# A nanobody interface with the TFIIH subunit TFB5

The target was general transcription and DNA repair factor IIH subunit TFB5 from Pezizomycotina, or possibly one domain of it: MPRAVKEIHQSTGVLIECDPSIKAIILKIDKDSGHGYIVEDLDDETLVVKEPKLAELKLRLEKILERTQMLEKDEESDPENPG

The starting binder was a nanobody (VHH) of 126 residues: QVQLVESGGGLVQAGDSLRLSCAASGRTSNLYSMAWFRQAPGKEREFVAAIRLRSGRTYYADSVRGRFTISKDNAKNTVNLRMNSLKSEDTAIYYCAAGLLSVSSPSLAEIGMNYWGQGTQVTVSS

Computed backbone of the complex, before any changes:
């Protein structure tokens, strides 16, 4: 296969580490965006993401975790019986 | 939601040692790393040191390597920064930060931080 010109001039990757549960959320964010964030999936706790997308990824991750925490707080703050 | 509270700042002489502490409270189970940053007057905030909470692996800016030690308390979500051989150039507001991920590049480490403390002043006089 002849080598075509790779015009992706800003595919600078940034190594990030996180717990596997957080990585799973990041993988879903990436999939839902049409693979707009991840350059390379290295191992259970490590990813290479596009540098220009890092701040956006962090914000989307925060939003998802905020919603999860809101659900858990509703259950915890529910005045249910002991137990 | 995580709250970070720094303590231990103060005025010291060049050559002295100082120990900063940062206590994390709230929903801390998703935290991956904690770190110290500092900002001197008229300068950008810069990375100082970080620790991965599960593994205990540590990372340091070149300007503090060998003089500063970051550590965590095994029983708590508390991180300490022991600062030895302090210099006037170490004068700054020191901020504790915590993140859901860590970024290996020191120049980008701040982007990985989700929660920040209020900062504690360290002043090193000659």
């Amino acid at each position: 296969m002849p080598r075509a010109v790779k015009e992706i001039h800003q595919s600078t990757g940034v190594l990030i580490e996180c717990d596997p549960s957080i990585k799973a959320i990041i993988l879903k964010i990436d999939k839902d965006s049409g693979h707009g964030y991840i350059v390379e999936d290295l191992d259970d706790e490590t990813l290479v993401v596009k540098e220009p997308k890092l701040a956006e990824l962090k914000l989307r991750l925060e939003k998802i975790l905020e919603r999860t925490q809101m659900l858990e707080k509703d259950e915890e703050s529910d005045p249910e019986n002991p137990g | 939601q995580v709250q970070l509270v720094e303590s231990g700042g103060g005025l010291v002489q060049a050559g002295d040692s100082l120990r900063l502490s940062c206590a994390a409270s709230g929903r801390t189970s998703n935290l991956y790393s904690m770190a110290w940053f500092r900002q001197a007057p008229g300068k950008e905030r810069e990375f100082v040191a970080a620790i991965r909470l599960r593994s205990g692996r540590t990372y340091y800016a070149d300007s503090v390597r060998g003089r500063f030690t970051i550590s965590k308390d095994n029983a708590k979500n508390t991180v300490n920064l022991r600062m030895n051989s302090l210099k006037s150039e170490d004068t700054a507001i020191y901020y504790c930060a915590a993140g859901l991920l860590s970024v290996s590049s020191p120049s980008l480490a701040e982007i990985g931080m989700n929660y920040w403390g209020q900062g504690t002043q360290v002043t090193v006089s000659s």

Residues are numbered sequentially along each chain, without an antibody numbering scheme. All structures and effects described here were predicted by computation, not measured, and real binding may differ.

The site comprised a target strand from Val14 to Glu17, loop residues Cys18, Asp19 and Glu45, and helical surfaces bearing Ile22 and the stretch from Glu51 to Lys73. The nanobody's CDR3 paired with the strand, backbone to backbone, and laid hydrophobic side chains against target Ile16, Leu54, Leu61 and Leu65. Arginines in CDR2 met the acidic Glu17, Asp19 and Glu45, while CDR1 reached from Asp19 across to Gln69 and Glu72. Each mutant was made from, and compared with, the best design so far, called the working design. All mutations were in the binder.

## CDR3 along the target strand

Leu101→Ile, in CDR3, was predicted to outperform the starting design. Leucine had packed against target Ile16, and isoleucine kept that contact while also reaching Cys18, although a salt bridge from binder Arg57 to target Glu17 was lost. The two side chains are isomers, so the gain probably came from shape, with branching nearer the backbone suiting this hydrophobic spot. The mutant became the working design.

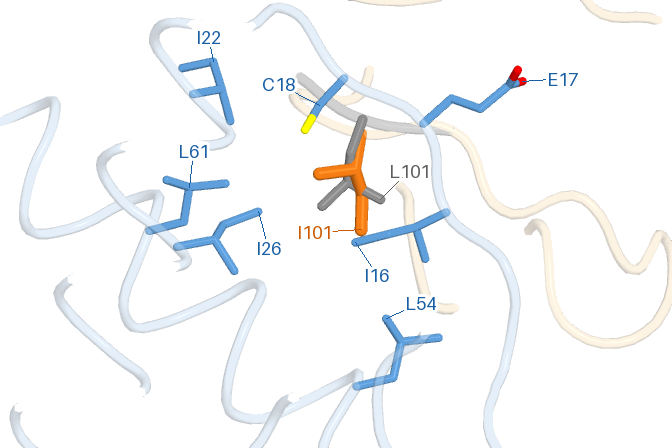
Leu101→Ile near target Ile16, Cys18 and Ile22, with the old side chain in gray, the new one in orange and target residues in blue. The close-ups each come from a single predicted structure, whose polar contacts are dashed; the text goes by what most predictions agree on, which may be fewer bonds.

When Ile101→Arg was modeled, the complex was severely destabilized. No reliable binding pose emerged, so the arginine's contacts could not be assigned. A long, charged side chain was presumably hard to accommodate where isoleucine had lain against target Ile16 and Cys18. Ile101 was retained.

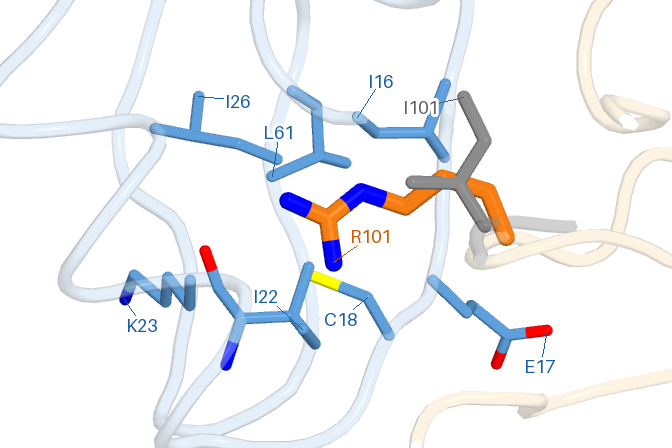
Ile101→Arg, superimposed on the earlier design's pose, near target Ile16, Cys18 and Ile22.

The affinity of the Val103→Ala mutant was estimated to be lower than that of the working design. This CDR3 valine had packed against target Leu54, whereas alanine only grazed Val14, Leu15 and Ile16 on the strand. A lone methyl group was apparently too short to reach the helix, and valine stayed.

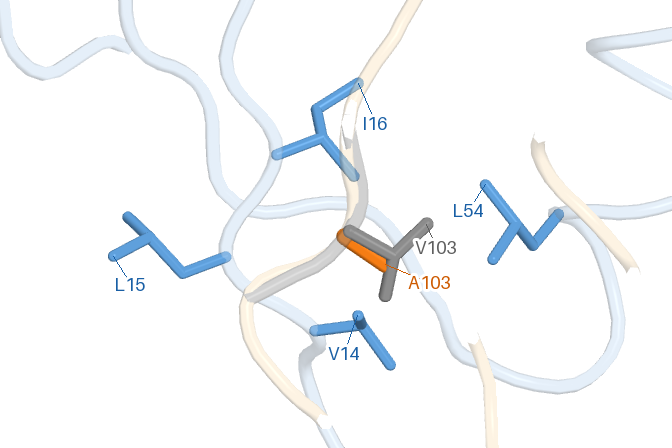
Val103→Ala among target Val14, Leu15, Ile16 and Leu54.

Arg27→Glu in CDR1, combined with Val103→Gln, fell far short of the working design in the prediction. Arg27 had rested on target Gln69 and formed a salt bridge with Glu72, and Val103 had packed on Leu54, but the mutant could not be placed with confidence. Charge repulsion from Glu72 and a polar amide in a hydrophobic site were both plausible causes. The pair could not distinguish them, and neither mutation was kept.

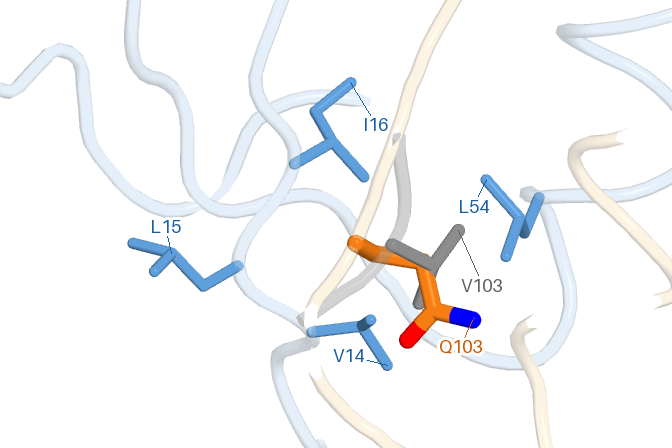
Val103→Gln beside target Val14, Leu15, Ile16 and Leu54.

## Contacts with the acidic patch and the helical face

Modeling Arg52→Asn in CDR2 together with Leu108→Gly in CDR3 left the complex about as stable as before. Asn52 offered target Glu17 a hydrogen bond in place of a salt bridge, and Gly108 gave up the leucine's packing on Val14 and Glu51, merely brushing Leu54. Binder Arg57 regained its bridge to Glu17 and Val103 met Ile16, while Leu100 lost target Leu61 and Ile101 lost Ile16. The new contacts may have offset the losses. The working design was unchanged.

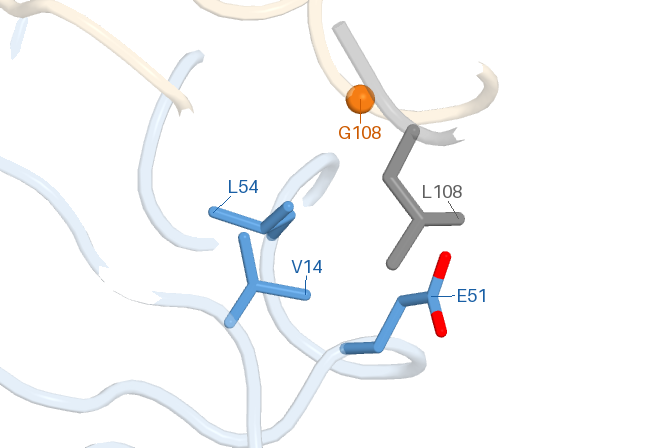
Leu108→Gly near target Val14, Glu51 and Leu54.

The mutant carrying Arg27→Tyr and the CDR3 mutation Gly112→Tyr had a lower estimated affinity than the working design. Tyr27 still lay on target Gln69 but made no salt bridge with Glu72. Where glycine had scarcely reached Lys58, Tyr112 packed on Leu54. Binder Val103 moved from Leu54 to Val14, Ser104 lost its backbone hydrogen bond with Leu15, and Leu108 left Glu51. This suggested that the ring at 112 displaced CDR3, although the mutations were not separated. Both were discarded.

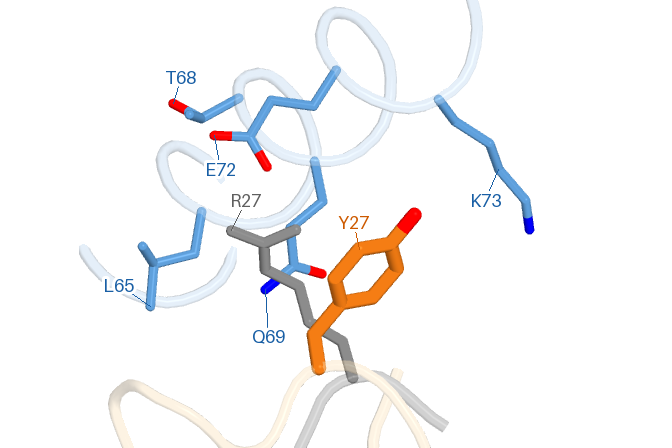
Arg27→Tyr beside target Leu65, Gln69 and Glu72.

Arg27→Thr alone was predicted to match the working design. Threonine preserved the packing on target Gln69 without the bridge to Glu72. That ion pair therefore seemed to contribute little, as is common for charges near solvent. With no gain from the change, arginine remained.

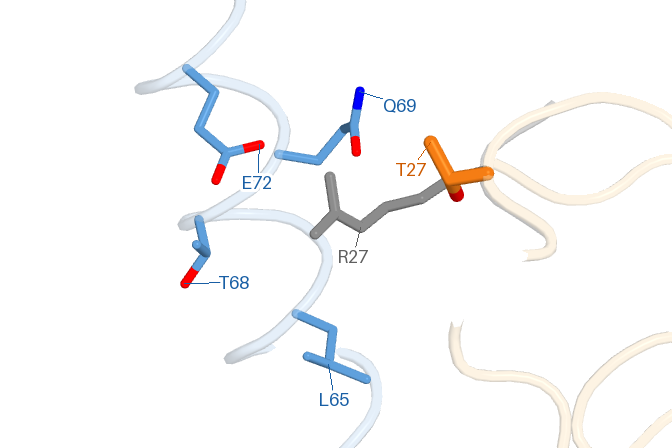
Arg27→Thr beside target Leu65, Gln69 and Glu72.

When Tyr59→Phe in CDR2 and Met113→Arg in CDR3 were modeled together, the complex was strongly destabilized, and no dependable pose was found. Tyr59 had been at the fringe of target Glu17, and Met113 had hydrogen-bonded to Lys58 through its backbone. An arginine near that lysine may have been repelled, or the tyrosine hydroxyl may have mattered more than its faint contact implied. The cause remained unresolved, and both mutations were dropped.

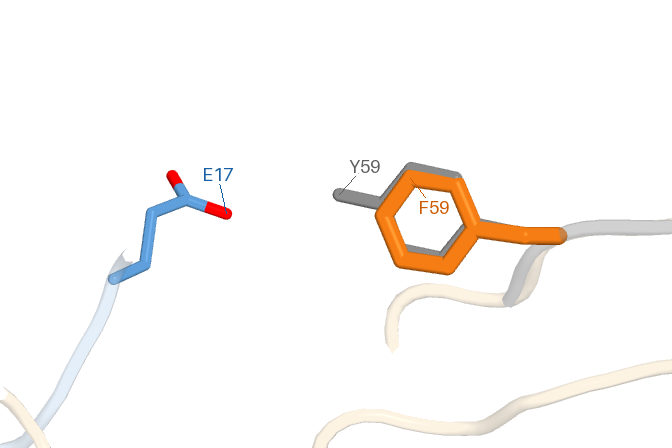
Tyr59→Phe, superimposed on the earlier design's pose, near target Glu17.

With Arg57→Tyr in CDR2 and Ile101→Val, the estimated affinity was below that of the working design. Arg57 had only skimmed target Glu17, and tyrosine made no lasting contact. Valine touched Ile16 and Cys18 just as isoleucine had, so the contacts did not explain the decline. Looser packing by the smaller side chain or the loss of positive charge near Glu17 could have contributed. Neither mutation was adopted.

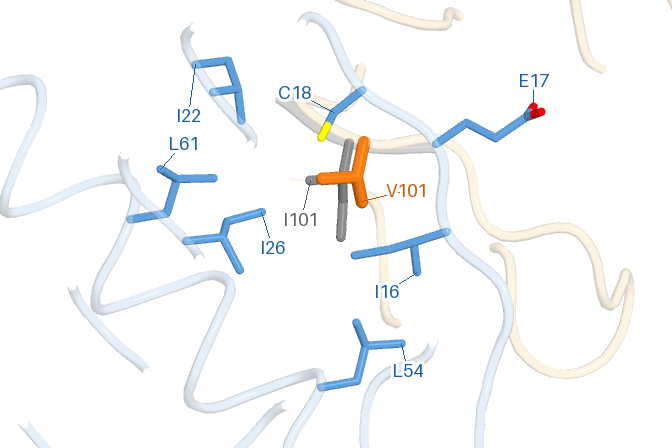
Ile101→Val near target Ile16, Cys18 and Ile22.

Arg57→Lys with Met113→Val was computed to be on a par with the working design. Lys57 kept the charge but had no steady partner on the target, and Val113 maintained the backbone hydrogen bond to Lys58, which does not require methionine's side chain. The bridge from binder Arg27 to target Glu72 lapsed. The pair appeared tolerable but was not carried forward.

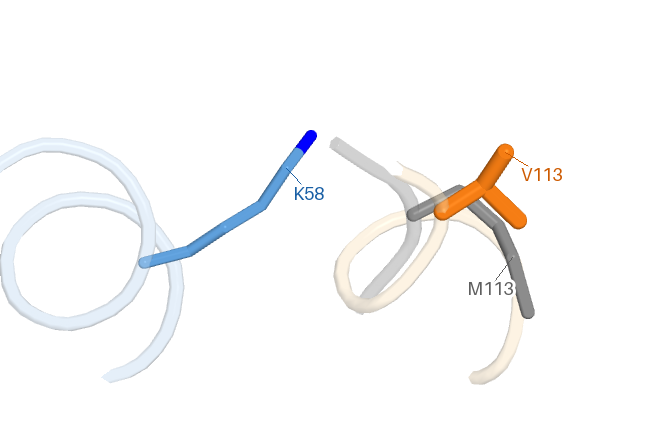
Met113→Val beside target Lys58.

Modeling Ile111→Lys in CDR3 had little effect on the stability of the complex. Lysine lost the contact with target Ala55 but kept the packing on Leu54 and the backbone hydrogen bond to Lys58. Its hydrocarbon stem probably stood in for isoleucine, with the charged tip free to face solvent. Elsewhere, binder Arg27 exchanged its bridge to Glu72 for a hydrogen bond to Gln69. Ile111 was retained.

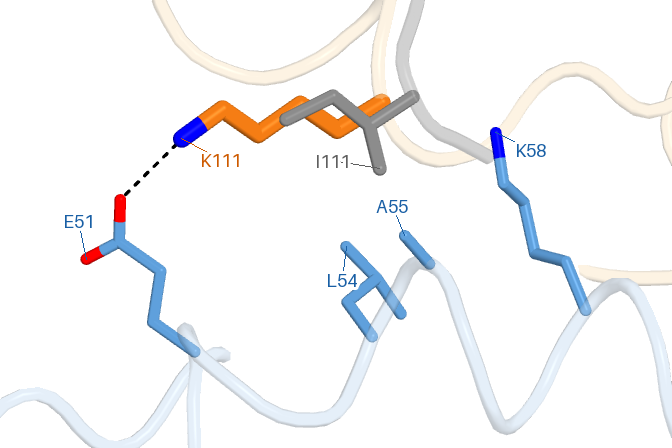
Ile111→Lys among target Glu51, Leu54, Ala55 and Lys58.

## The CDR1 and CDR3 surfaces

The affinity of the mutant combining Tyr32→Phe in CDR1 with Ser102→Leu in CDR3 was estimated to be higher than that of the working design. Phenylalanine covered target Glu17, Cys18 and Asp19 as tyrosine had, and Leu102 kept the backbone pairing with Glu17. Binder Ser104 gained a hydrogen bond to Glu17, while Arg27 lost its bridge to Glu72. Removing hydroxyl groups may have made this surface easier to bury, but the contacts gave no clear explanation, and neither mutation could be credited alone. Both entered the working design.

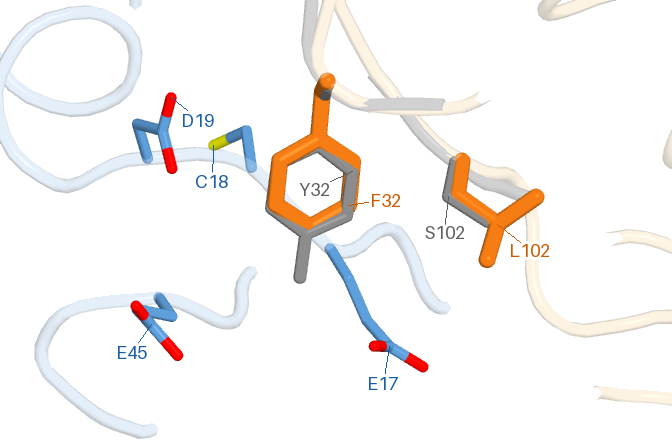
Tyr32→Phe and Ser102→Leu around target Glu17, Cys18, Asp19 and Glu45.

Leu31→Val, in CDR1, was predicted to perform about as well as the new working design. Neither side chain made persistent contact with the target, which probably accounted for the tolerance. Binder Arg27 recovered its bridge to Glu72 without evident benefit, and Leu31 stayed.

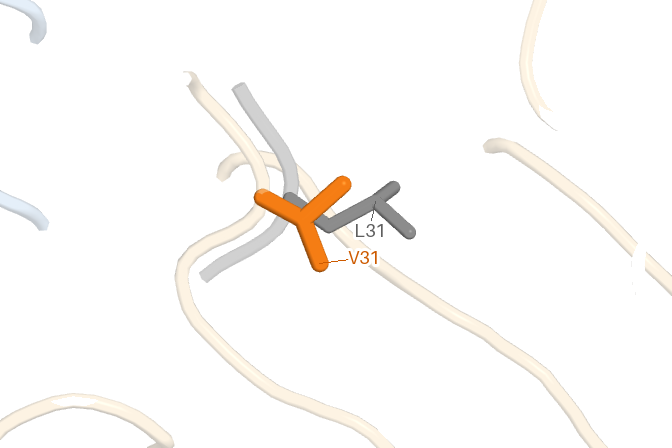
Leu31→Val, with no target residue close enough to be drawn.

When Tyr115→His was modeled at the end of CDR3, the complex was essentially unaffected. Tyrosine had made only glancing contact with target Glu62, and histidine made no stable contact at all. There was apparently little to lose at this position, and the mutation was not kept.

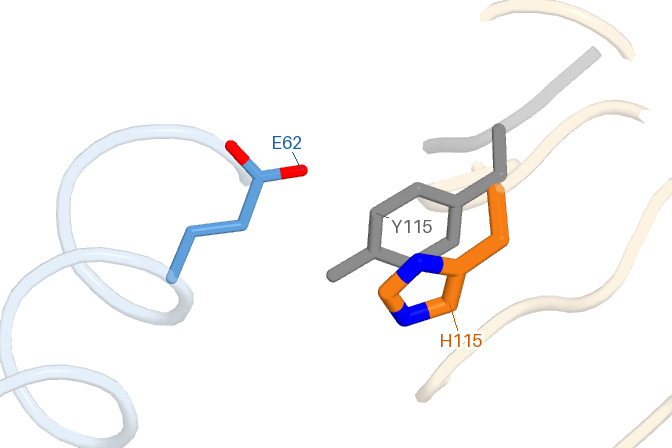
Tyr115→His near target Glu62.

The Ile101→Leu reversion had a lower estimated affinity than the working design. Leucine again packed on target Ile16 but lost Cys18. The preference for isoleucine thus held with Phe32 and Leu102 in place, supporting the inference that side-chain shape mattered here. Ile101 remained.

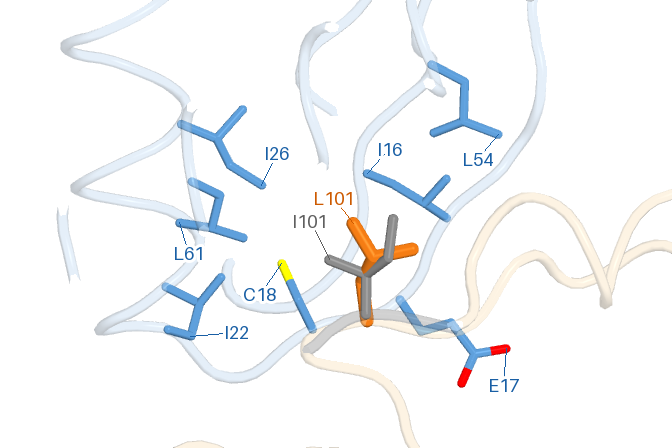
Ile101→Leu near target Ile16, Cys18 and Ile22.

Gly112→Phe was predicted to underperform the working design. Glycine had hardly touched target Lys58, whereas the ring packed on Leu54, Leu57 and Lys58. Binder Ile101 also gained contact with Ile22 and Leu61, but Leu100 lost Leu61 and Glu62, and Val103 shifted from Leu54 to Ile16. As in the Tyr112 mutant, an aromatic ring seemed to take Leu54 at the expense of Val103. The loop may also have depended on glycine's backbone freedom. Gly112 was retained.

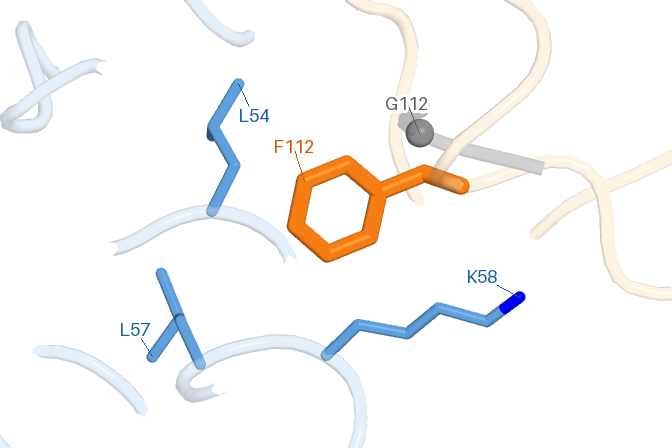
Gly112→Phe against target Leu54, Leu57 and Lys58.

## The outer face of the paired strand

When Ser104→Leu was modeled in CDR3, the complex was stabilized. Leucine preserved both the backbone hydrogen bond and the packing with target Leu15, and it replaced the serine's hydrogen bond to Glu17 with packing against that residue. Binder Val103 additionally met Ile16. Covering Leu15 and the hydrocarbon portion of Glu17 was apparently worth more than the polar contact. This mutant became the working design.

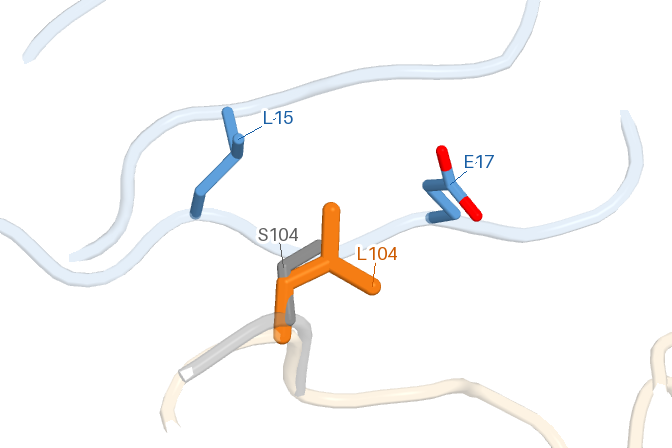
Ser104→Leu beside target Leu15 and Glu17.

The affinity of the Leu104→Trp mutant was estimated to be lower than that of the working design. Tryptophan kept the backbone bond to target Leu15 and the packing on Leu15 and Glu17, and binder Arg52 added packing on Glu17. The contacts therefore did not account for the loss, though the large, rigid indole may have fitted less comfortably. Leu104 was kept.

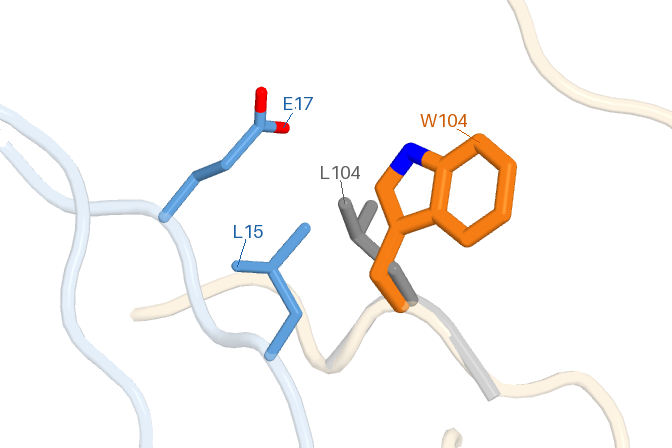
Leu104→Trp beside target Leu15 and Glu17.

## The complete interface

The best design overall carried Tyr32→Phe, Leu101→Ile, Ser102→Leu and Ser104→Leu. It was predicted to bind far better than the starting nanobody, with a confidently modeled interface.

Its sequence was: QVQLVESGGGLVQAGDSLRLSCAASGRTSNLFSMAWFRQAPGKEREFVAAIRLRSGRTYYADSVRGRFTISKDNAKNTVNLRMNSLKSEDTAIYYCAAGLILVLSPSLAEIGMNYWGQGTQVTVSS

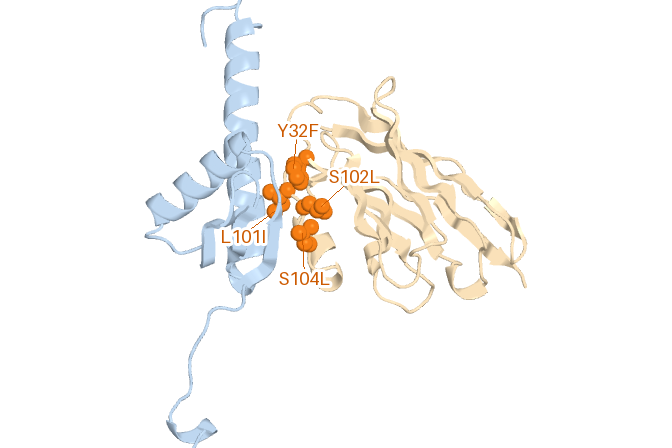
The final complex, with the target in pale blue, the binder in pale orange and side chains that differ from the start as orange spheres.

## What the target asks of a binder

The predictions favored a hydrophobic CDR3 segment paired with the target strand, with backbone hydrogen bonds from binder positions 102 and 104 to Glu17 and Leu15. They preferred isoleucine at 101 against Ile16 and Cys18, valine at 103 against Ile16 and Leu54, and leucine at 104 across Leu15 and Glu17. Phe32 and Leu102 were favored as a pair.

Around this core, binder Leu100 covered target Leu61, Glu62 and Leu65, the backbones of residues 111 and 113 bonded to Lys58, and Asn114 bonded to Glu62. Binder Arg52, Arg54 and Tyr59 complemented the acidic Glu17, Asp19 and Glu45, although their individual contributions were not established. Positions 27, 31, 111 and 115 each accepted a substitution with little predicted change, and the salt bridge to target Glu72 appeared dispensable.

The predictions disfavored arginine at 101 most clearly among single mutations, along with leucine there, alanine at 103, tryptophan at 104 and an aromatic ring in place of Gly112. Glu27 with Gln103, and Phe59 with Arg113, were strongly disfavored as combinations. Overall, the models favored medium-sized aliphatic side chains that fitted closely along the strand without pushing the rest of CDR3 out of place.